Target, an ester cyclase from the Terrabacteria group: MATDYAAIFQRAIDEAFSRGDLKAVDTYFMPNFIEHEPGPGQGKGREGVKIIITAIRTAFPDLRVTVRDSGVSGDKLWARVEFSGTNTGEMMGKPPTGKRATFEALDCVRFEGDKLAEHWGAIDMFGLLIQLGHIPAPAPPVPIQ

Starting design, a 65-residue minibinder: SSEEIYEKILKKVDEFQEKKESGNPIDYSELFDVLDLLTELSEAGNPDLYNEAYKALRKYFFFFI

In silico complex, binder last:
């Protein structure tokens, strides 16, 4: 029977990120999990995943994470994931802004058996910073005549 | 001047590229520096330079901070 990567990914996201159950990281992630886009201070392995979840949930205590779409190719799952919440906690050492944000990630996860082993991804972090008022939006392009 | 601020940002881009190539993470103080520079640049009244700086920097911040 083929491993259902989408179902495992959905449960891992729901339990670890949306509910904040850090024991789910031990359940769903390999101990030597590899992150190719580590955040500041994330550290190595699946313990680094716990650090990132804690940082996100500190910044957005009402965090909701939704898997919008996914597809499987070989041992990899590709997903479009949406994060939403209100910045009522500290982020980047800065006081909360009180602003609501919605930001997306595009994720690729390699599985080993039924566990997440490796991640590549991109979050629109500058879009998040604009929504929180930390940087201005870029100006619209000037039309070329 | 907006050009002087932009040149400081380009130096940050070079530093971030070197860190990425060597596997060294960007730290929060470096992030705060670049956010301050972007704000200064936006206030200098040159939206084309701001947009170029924004495009050059955003690819180093595909992770949650």
């Amino acid at each position: 029977m083929a491993t259902d990567y989408a179902a495992i990914f959905q449960r891992a996201i729901d339990e670890a990120f949306s509910r904040g159950d850090l024991k789910a990281v031990d359940t769903y992630f390999m101990p030597n999990f590899i992150e190719h886009e580590p955040g500041p201070g994330q550290g190595k392995g699946r313990e680094g995943v716990k650090i990132i979840i804690t940082a996100i949930r500190t910044a957005f205590p009402d965090l909701r994470v939704t898997v919008r779409d996914s597809g499987v190719s070989g041992d990899k799952l590709w997903a479009r994931v949406e994060f939403s919440g209100t910045n009522t906690g500290e982020m980047m050492g800065k006081p909360p802004t009180g602003k609501r944000a919605t930001f997306e990630a595009l994720d690729c996860v390699r599985f080993e058996g039924d566990k997440l082993a490796e991640h590549w991804g991109a979050i629109d972090m500058f879009g998040l910073l604009i929504q929180l008022g930390h940087i201005p939006a870029p100006a619209p392009p000037v039309p070329i005549q | 001047s907006s050009e002087e601020i932009y040149e400081k940002i380009l130096k940050k881009v070079d530093e971030f590229q070197e860190k990425k190539e060597s596997g060294n993470p960007i730290d929060y103080s470096e992030l705060f520096d670049v956010l301050d520079l972007l704000t200064e640049l936006s206030e200098a009244g040159n939206p084309d330079l701001y947009n170029e700086a924004y495009k050059a920097l955003r690819k180093y911040f595909f992770f949650f901070i």

Nothing here is measured experimentally; both the structures and the effects on binding are computed predictions.

The site is largely nonpolar. Binder helices 2 and 3 lie against target F126, L129 and I130 and the proline-rich loop from I135 to A139, with helix 2 also reaching target M92. The binder's C-terminal tail, F61 to I65, runs beside the target strand at A122 and I123. It places F64 in a pocket lined by target A55, I56, F60, M91, F103, M125 and L128. The starting design serves as the current lead at the outset.

## Trial 1

Together, L35->R, Y50->S and I65->L make predicted binding far weaker. In the current lead, L35 meets target L129 and I135, Y50 hydrogen-bonds to the backbone of target P136, and I65 rests against target P40, M92 and M125. The variant cannot be placed reliably, so its contacts are unknown. A charge on a nonpolar patch and a lost aromatic ring are plausible costs, but no substitution is isolated.

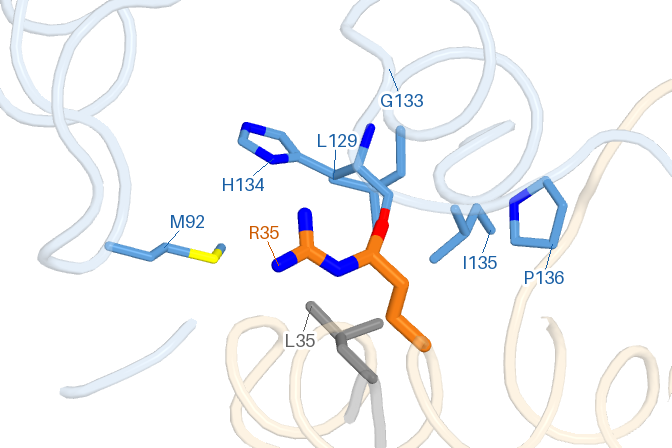
L35->R near target M92, L129 and I135, with the old side chain gray, the new one orange and target residues blue. Each close-up shows one of several predicted models, with close polar atoms joined by dashes; the description keeps to bonds found in a majority of the models.

## Trial 2

With F61->L, F63->N and F64->V in the tail, predicted binding is weaker. L61 keeps target F126 but loses M125. N63 gains a hydrogen bond to target E37 while giving up P38 to P40, and V64 makes no lasting contact. The binder also shifts, and its R58 loses a salt bridge to target D124. Emptying the pocket may contribute, though the effects cannot be separated.

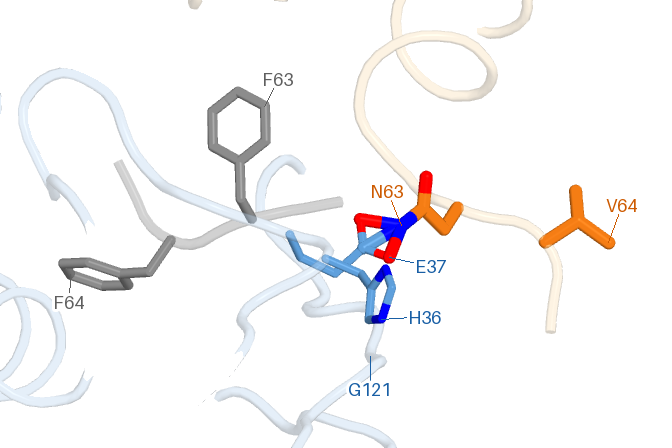
F64->V and F63->N with target H36, E37 and G121, the old binder overlaid on the new pose.

## Trial 3

F64->Y leaves predicted binding about the same. The tyrosine keeps target I56 and exchanges the other pocket contacts for I52, F83, A105 and I123. The pocket seems able to hold an aromatic ring in more than one way. The current lead keeps F64.

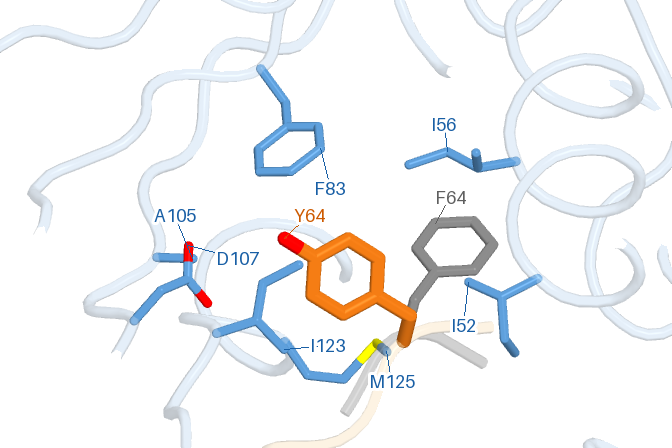
F64->Y among target I52, I56, F83, A105 and I123.

## Trial 4

Combining F32->W, F62->R and F63->G gives stronger predicted binding, and this variant becomes the current lead. On helix 2, W32 retains target M92 and K94, reaches H134 and hydrogen-bonds to the M92 backbone, as an indole NH can and a phenyl ring cannot. Binder L35 also gains target F126.

In the tail, R62 preserves the contact with target A122 and the backbone hydrogen bond to I123. G63 only grazes the target, where F63 lay along E37 to P40. The new hydrogen bond is an appealing explanation, but the gain belongs to the substitutions as a group.

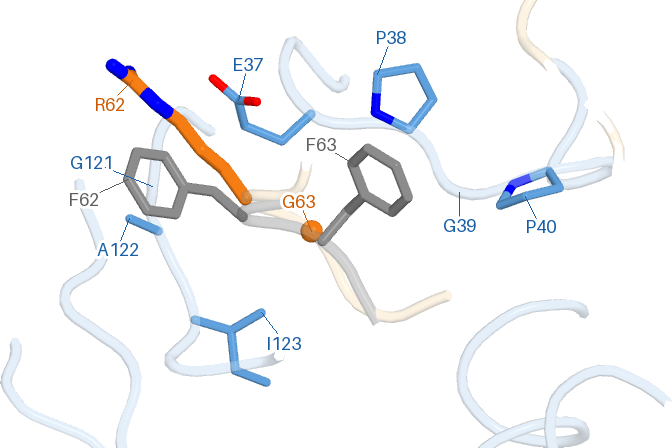
F62->R and F63->G beside target E37 to P40 and G121 to I123.

## Trial 5

T39->V on helix 2 strengthens predicted binding and is carried into the current lead. Threonine only brushes target H134, I135 and P136, whereas valine settles against I135. The side chains are similar in size, so replacing a hydroxyl with a methyl probably gives a better match to this nonpolar neighbor.

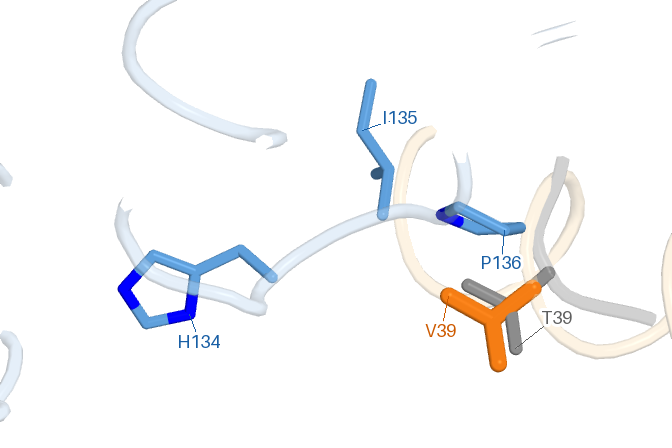
T39->V next to target H134, I135 and P136.

## Trial 6

After R62->I, predicted binding is essentially unchanged, and R62 stays. Both residues touch target A122 and hydrogen-bond to I123 through the main chain, which may explain why such different side chains serve equally. Binder F64 loses target F60 at no evident cost.

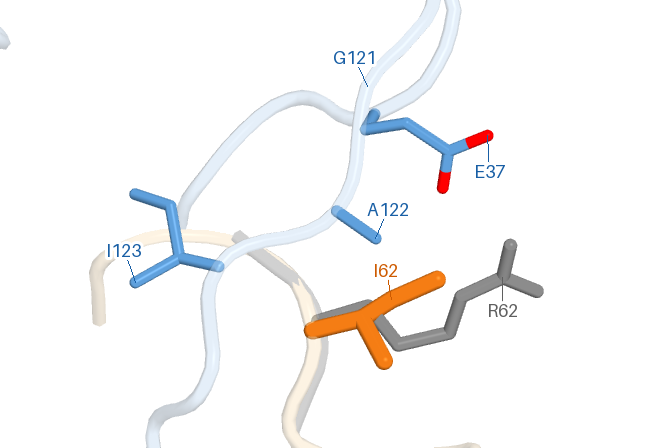
R62->I beside target E37, A122 and I123.

## Trial 7

E21->D makes no appreciable difference to predicted binding and is not kept. Neither acidic residue at this helix 1 position has a persistent contact with the target.

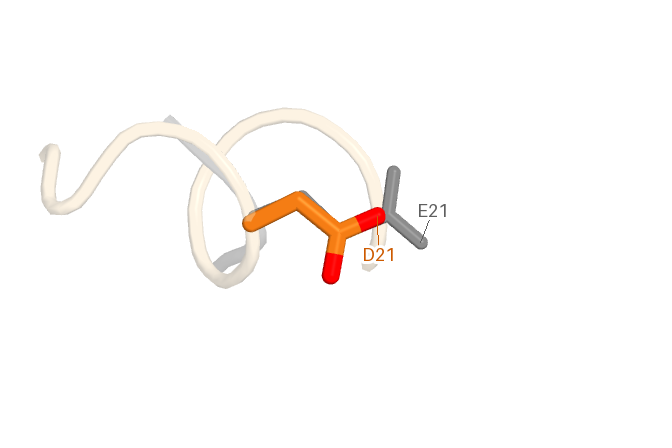
E21->D, with no target residue near enough to draw.

## Trial 8

The set N51->M, R58->V and F64->M weakens predicted binding. On helix 3, M51 keeps target P138 but loses the hydrogen bond to the A139 backbone, and V58 keeps target F126 but loses the D124 salt bridge. In the tail, M64 touches target I52 and I123 in place of the phenylalanine's pocket contacts. Any of these losses could contribute.

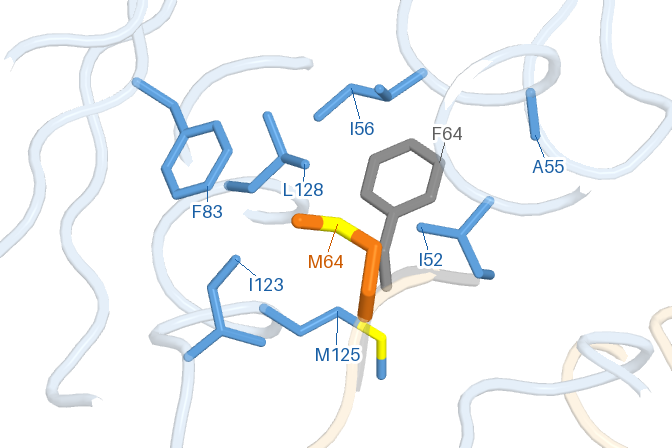
F64->M among target I52, I56, I123 and M125.

## Trial 9

With N51->R, predicted binding holds level. Arginine lies less closely against target A139 but still hydrogen-bonds to its backbone and touches P138, apparently doing much the same job as asparagine. N51 remains.

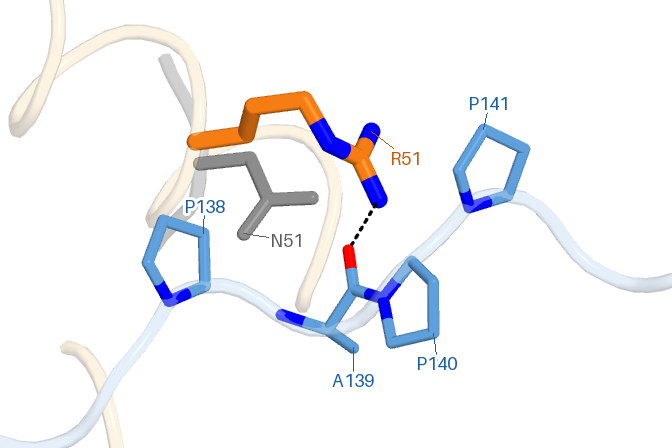
N51->R along target P138 to P141.

## Trial 10

L35->M on helix 2 yields similar predicted binding and is not adopted. Methionine meets target F126, L129 and I135 just as leucine does, suggesting that either nonpolar chain fills this space. Nearby contacts rearrange, with binder W32 gaining target L129 and binder F64 losing target A55 and F60.

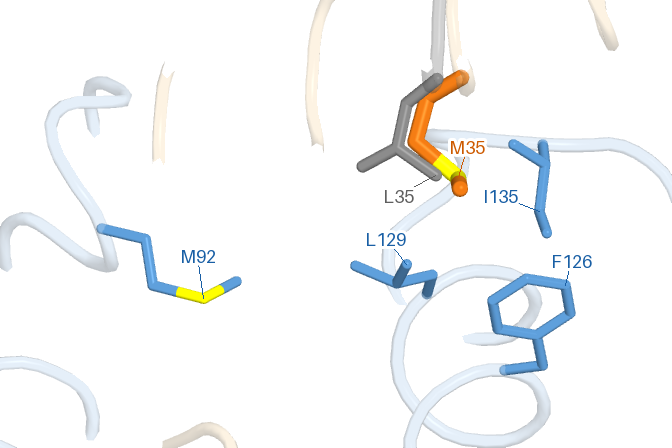
L35->M among target M92, F126, L129 and I135.

## Trial 11

L38->F on helix 2 makes predicted binding far weaker. The ring touches target F126 and I135 as leucine does, so its own contacts do not explain the drop. On helix 3, however, N51 no longer rests against target P138 and A139, and Y54 loses target I130. The bulkier residue may be nudging that helix out of place.

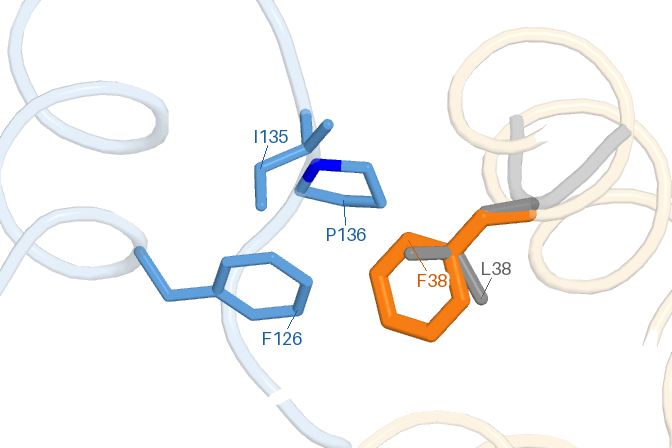
L38->F beside target F126, I135 and P136.

## Trial 12

R58->K has little effect on predicted binding, and R58 is retained. Lysine stays against target F126 but lacks the salt bridge to D124. That charge pair therefore appears to add little.

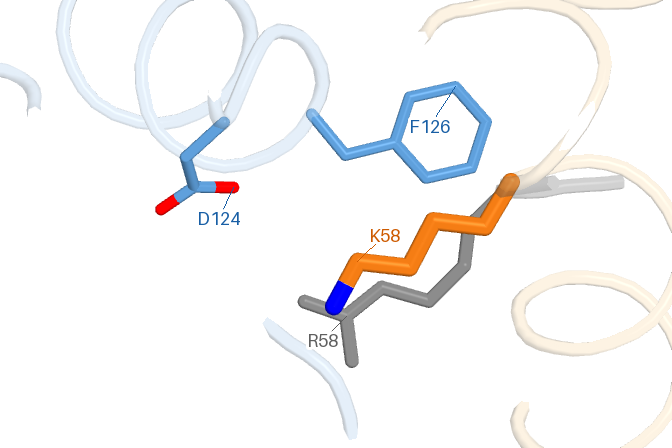
R58->K with target D124 and F126.

## Trial 13

After Y50->M on helix 3, predicted binding is much weaker. Tyrosine lies against target P136 and P138 and hydrogen-bonds to the P136 backbone, while methionine merely touches P136. Binder L35 and L38 also lose target F126, and binder N51 loses target P138. Aromatic rings sit well on prolines, so the ring and hydroxyl likely anchor this loop and steady the surrounding interface.

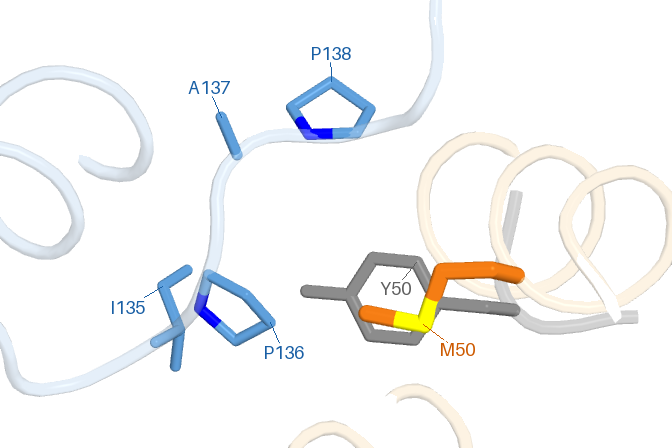
Y50->M against target I135 to P138.

## Trial 14

Y28->E, Y54->H and R62->E together lead to weaker predicted binding. E28 on helix 2 keeps target M92 but loses P40, and H54 on helix 3 keeps target F126 and P138 but loses I130. E62 gives up the strand contacts and sits near the like charge of target D124. Both repulsion and reduced nonpolar coverage are plausible causes.

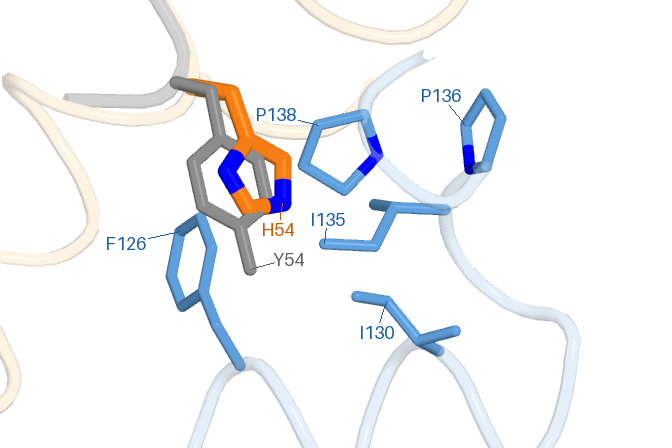
Y54->H among target F126, I130 and P138.

## Trial 15

When the tail takes F61->K, F64->S and I65->V, predicted binding weakens. F61 covers target F126 and L129, whereas K61 finds no stable partner. S64 and V65 only skim the surface, giving up the pocket and the firm contacts with target P40, M92 and M125. Binder R62 also loses its hydrogen bond to target I123, suggesting that the tail's hydrophobic residues collectively hold it against the strand.

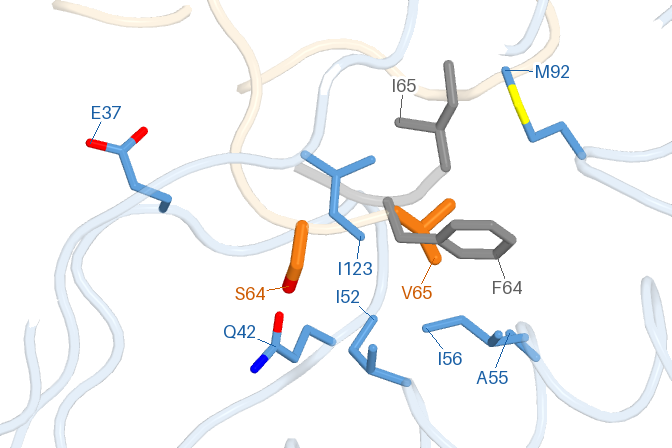
F64->S and I65->V near target E37, I52, I56, M92 and I123.

## Trial 16

N51->W leaves predicted binding roughly where it was and is not carried forward. Tryptophan keeps target P138, loses A139 and its hydrogen bond, and reaches P141. The added proline contact may offset the loss.

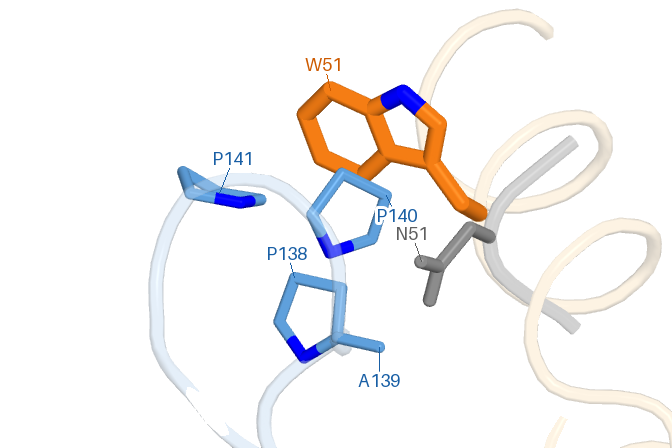
N51->W beside target P138 to P141.

## Trial 17

With I65->L, predicted binding is comparable, so I65 stays. Leucine loses target P40 but retains M92 and M125, whose flexible side chains seem to accommodate either isomer.

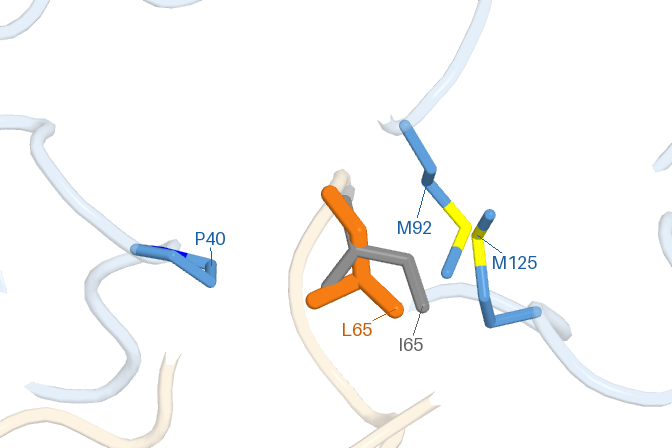
I65->L with target P40, M92 and M125.

## The final design

The best design is the one from trial 5, carrying F32->W, T39->V, F62->R and F63->G. Its predicted binding is far stronger than the starting design's, and its interface is modelled with confidence.

Final sequence: SSEEIYEKILKKVDEFQEKKESGNPIDYSELWDVLDLLVELSEAGNPDLYNEAYKALRKYFRGFI

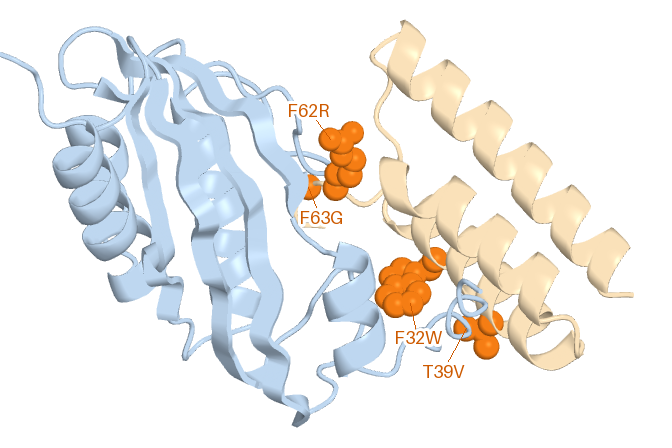
The whole final complex, with the target pale blue, the binder pale orange and side chains that differ from the start as orange spheres.

## What this target wants

The predictions favor a closely fitted nonpolar face over target F126, L129 and I135 to P138. Single substitutions give the clearest guidance for the binder: tyrosine at 50 for the prolines and their backbone, leucine rather than phenylalanine at 38, valine rather than threonine at 39, and leucine or methionine at 35.

Grouped substitutions suggest, less firmly, tryptophan at 32 alongside R62 and G63, and tyrosines at 28 and 54. They also point to a hydrophobic tail with F61, in which phenylalanine or tyrosine serves at 64 and isoleucine or leucine at 65. Binder positions 21, 51, 58 and 62 allow some variation.

The predictions argue most clearly against extra bulk at 38 and losing the tyrosine at 50. Small residues at 64, charges on the nonpolar face and an acidic residue near target D124 occur only in combinations with weaker predicted binding, and are also best avoided.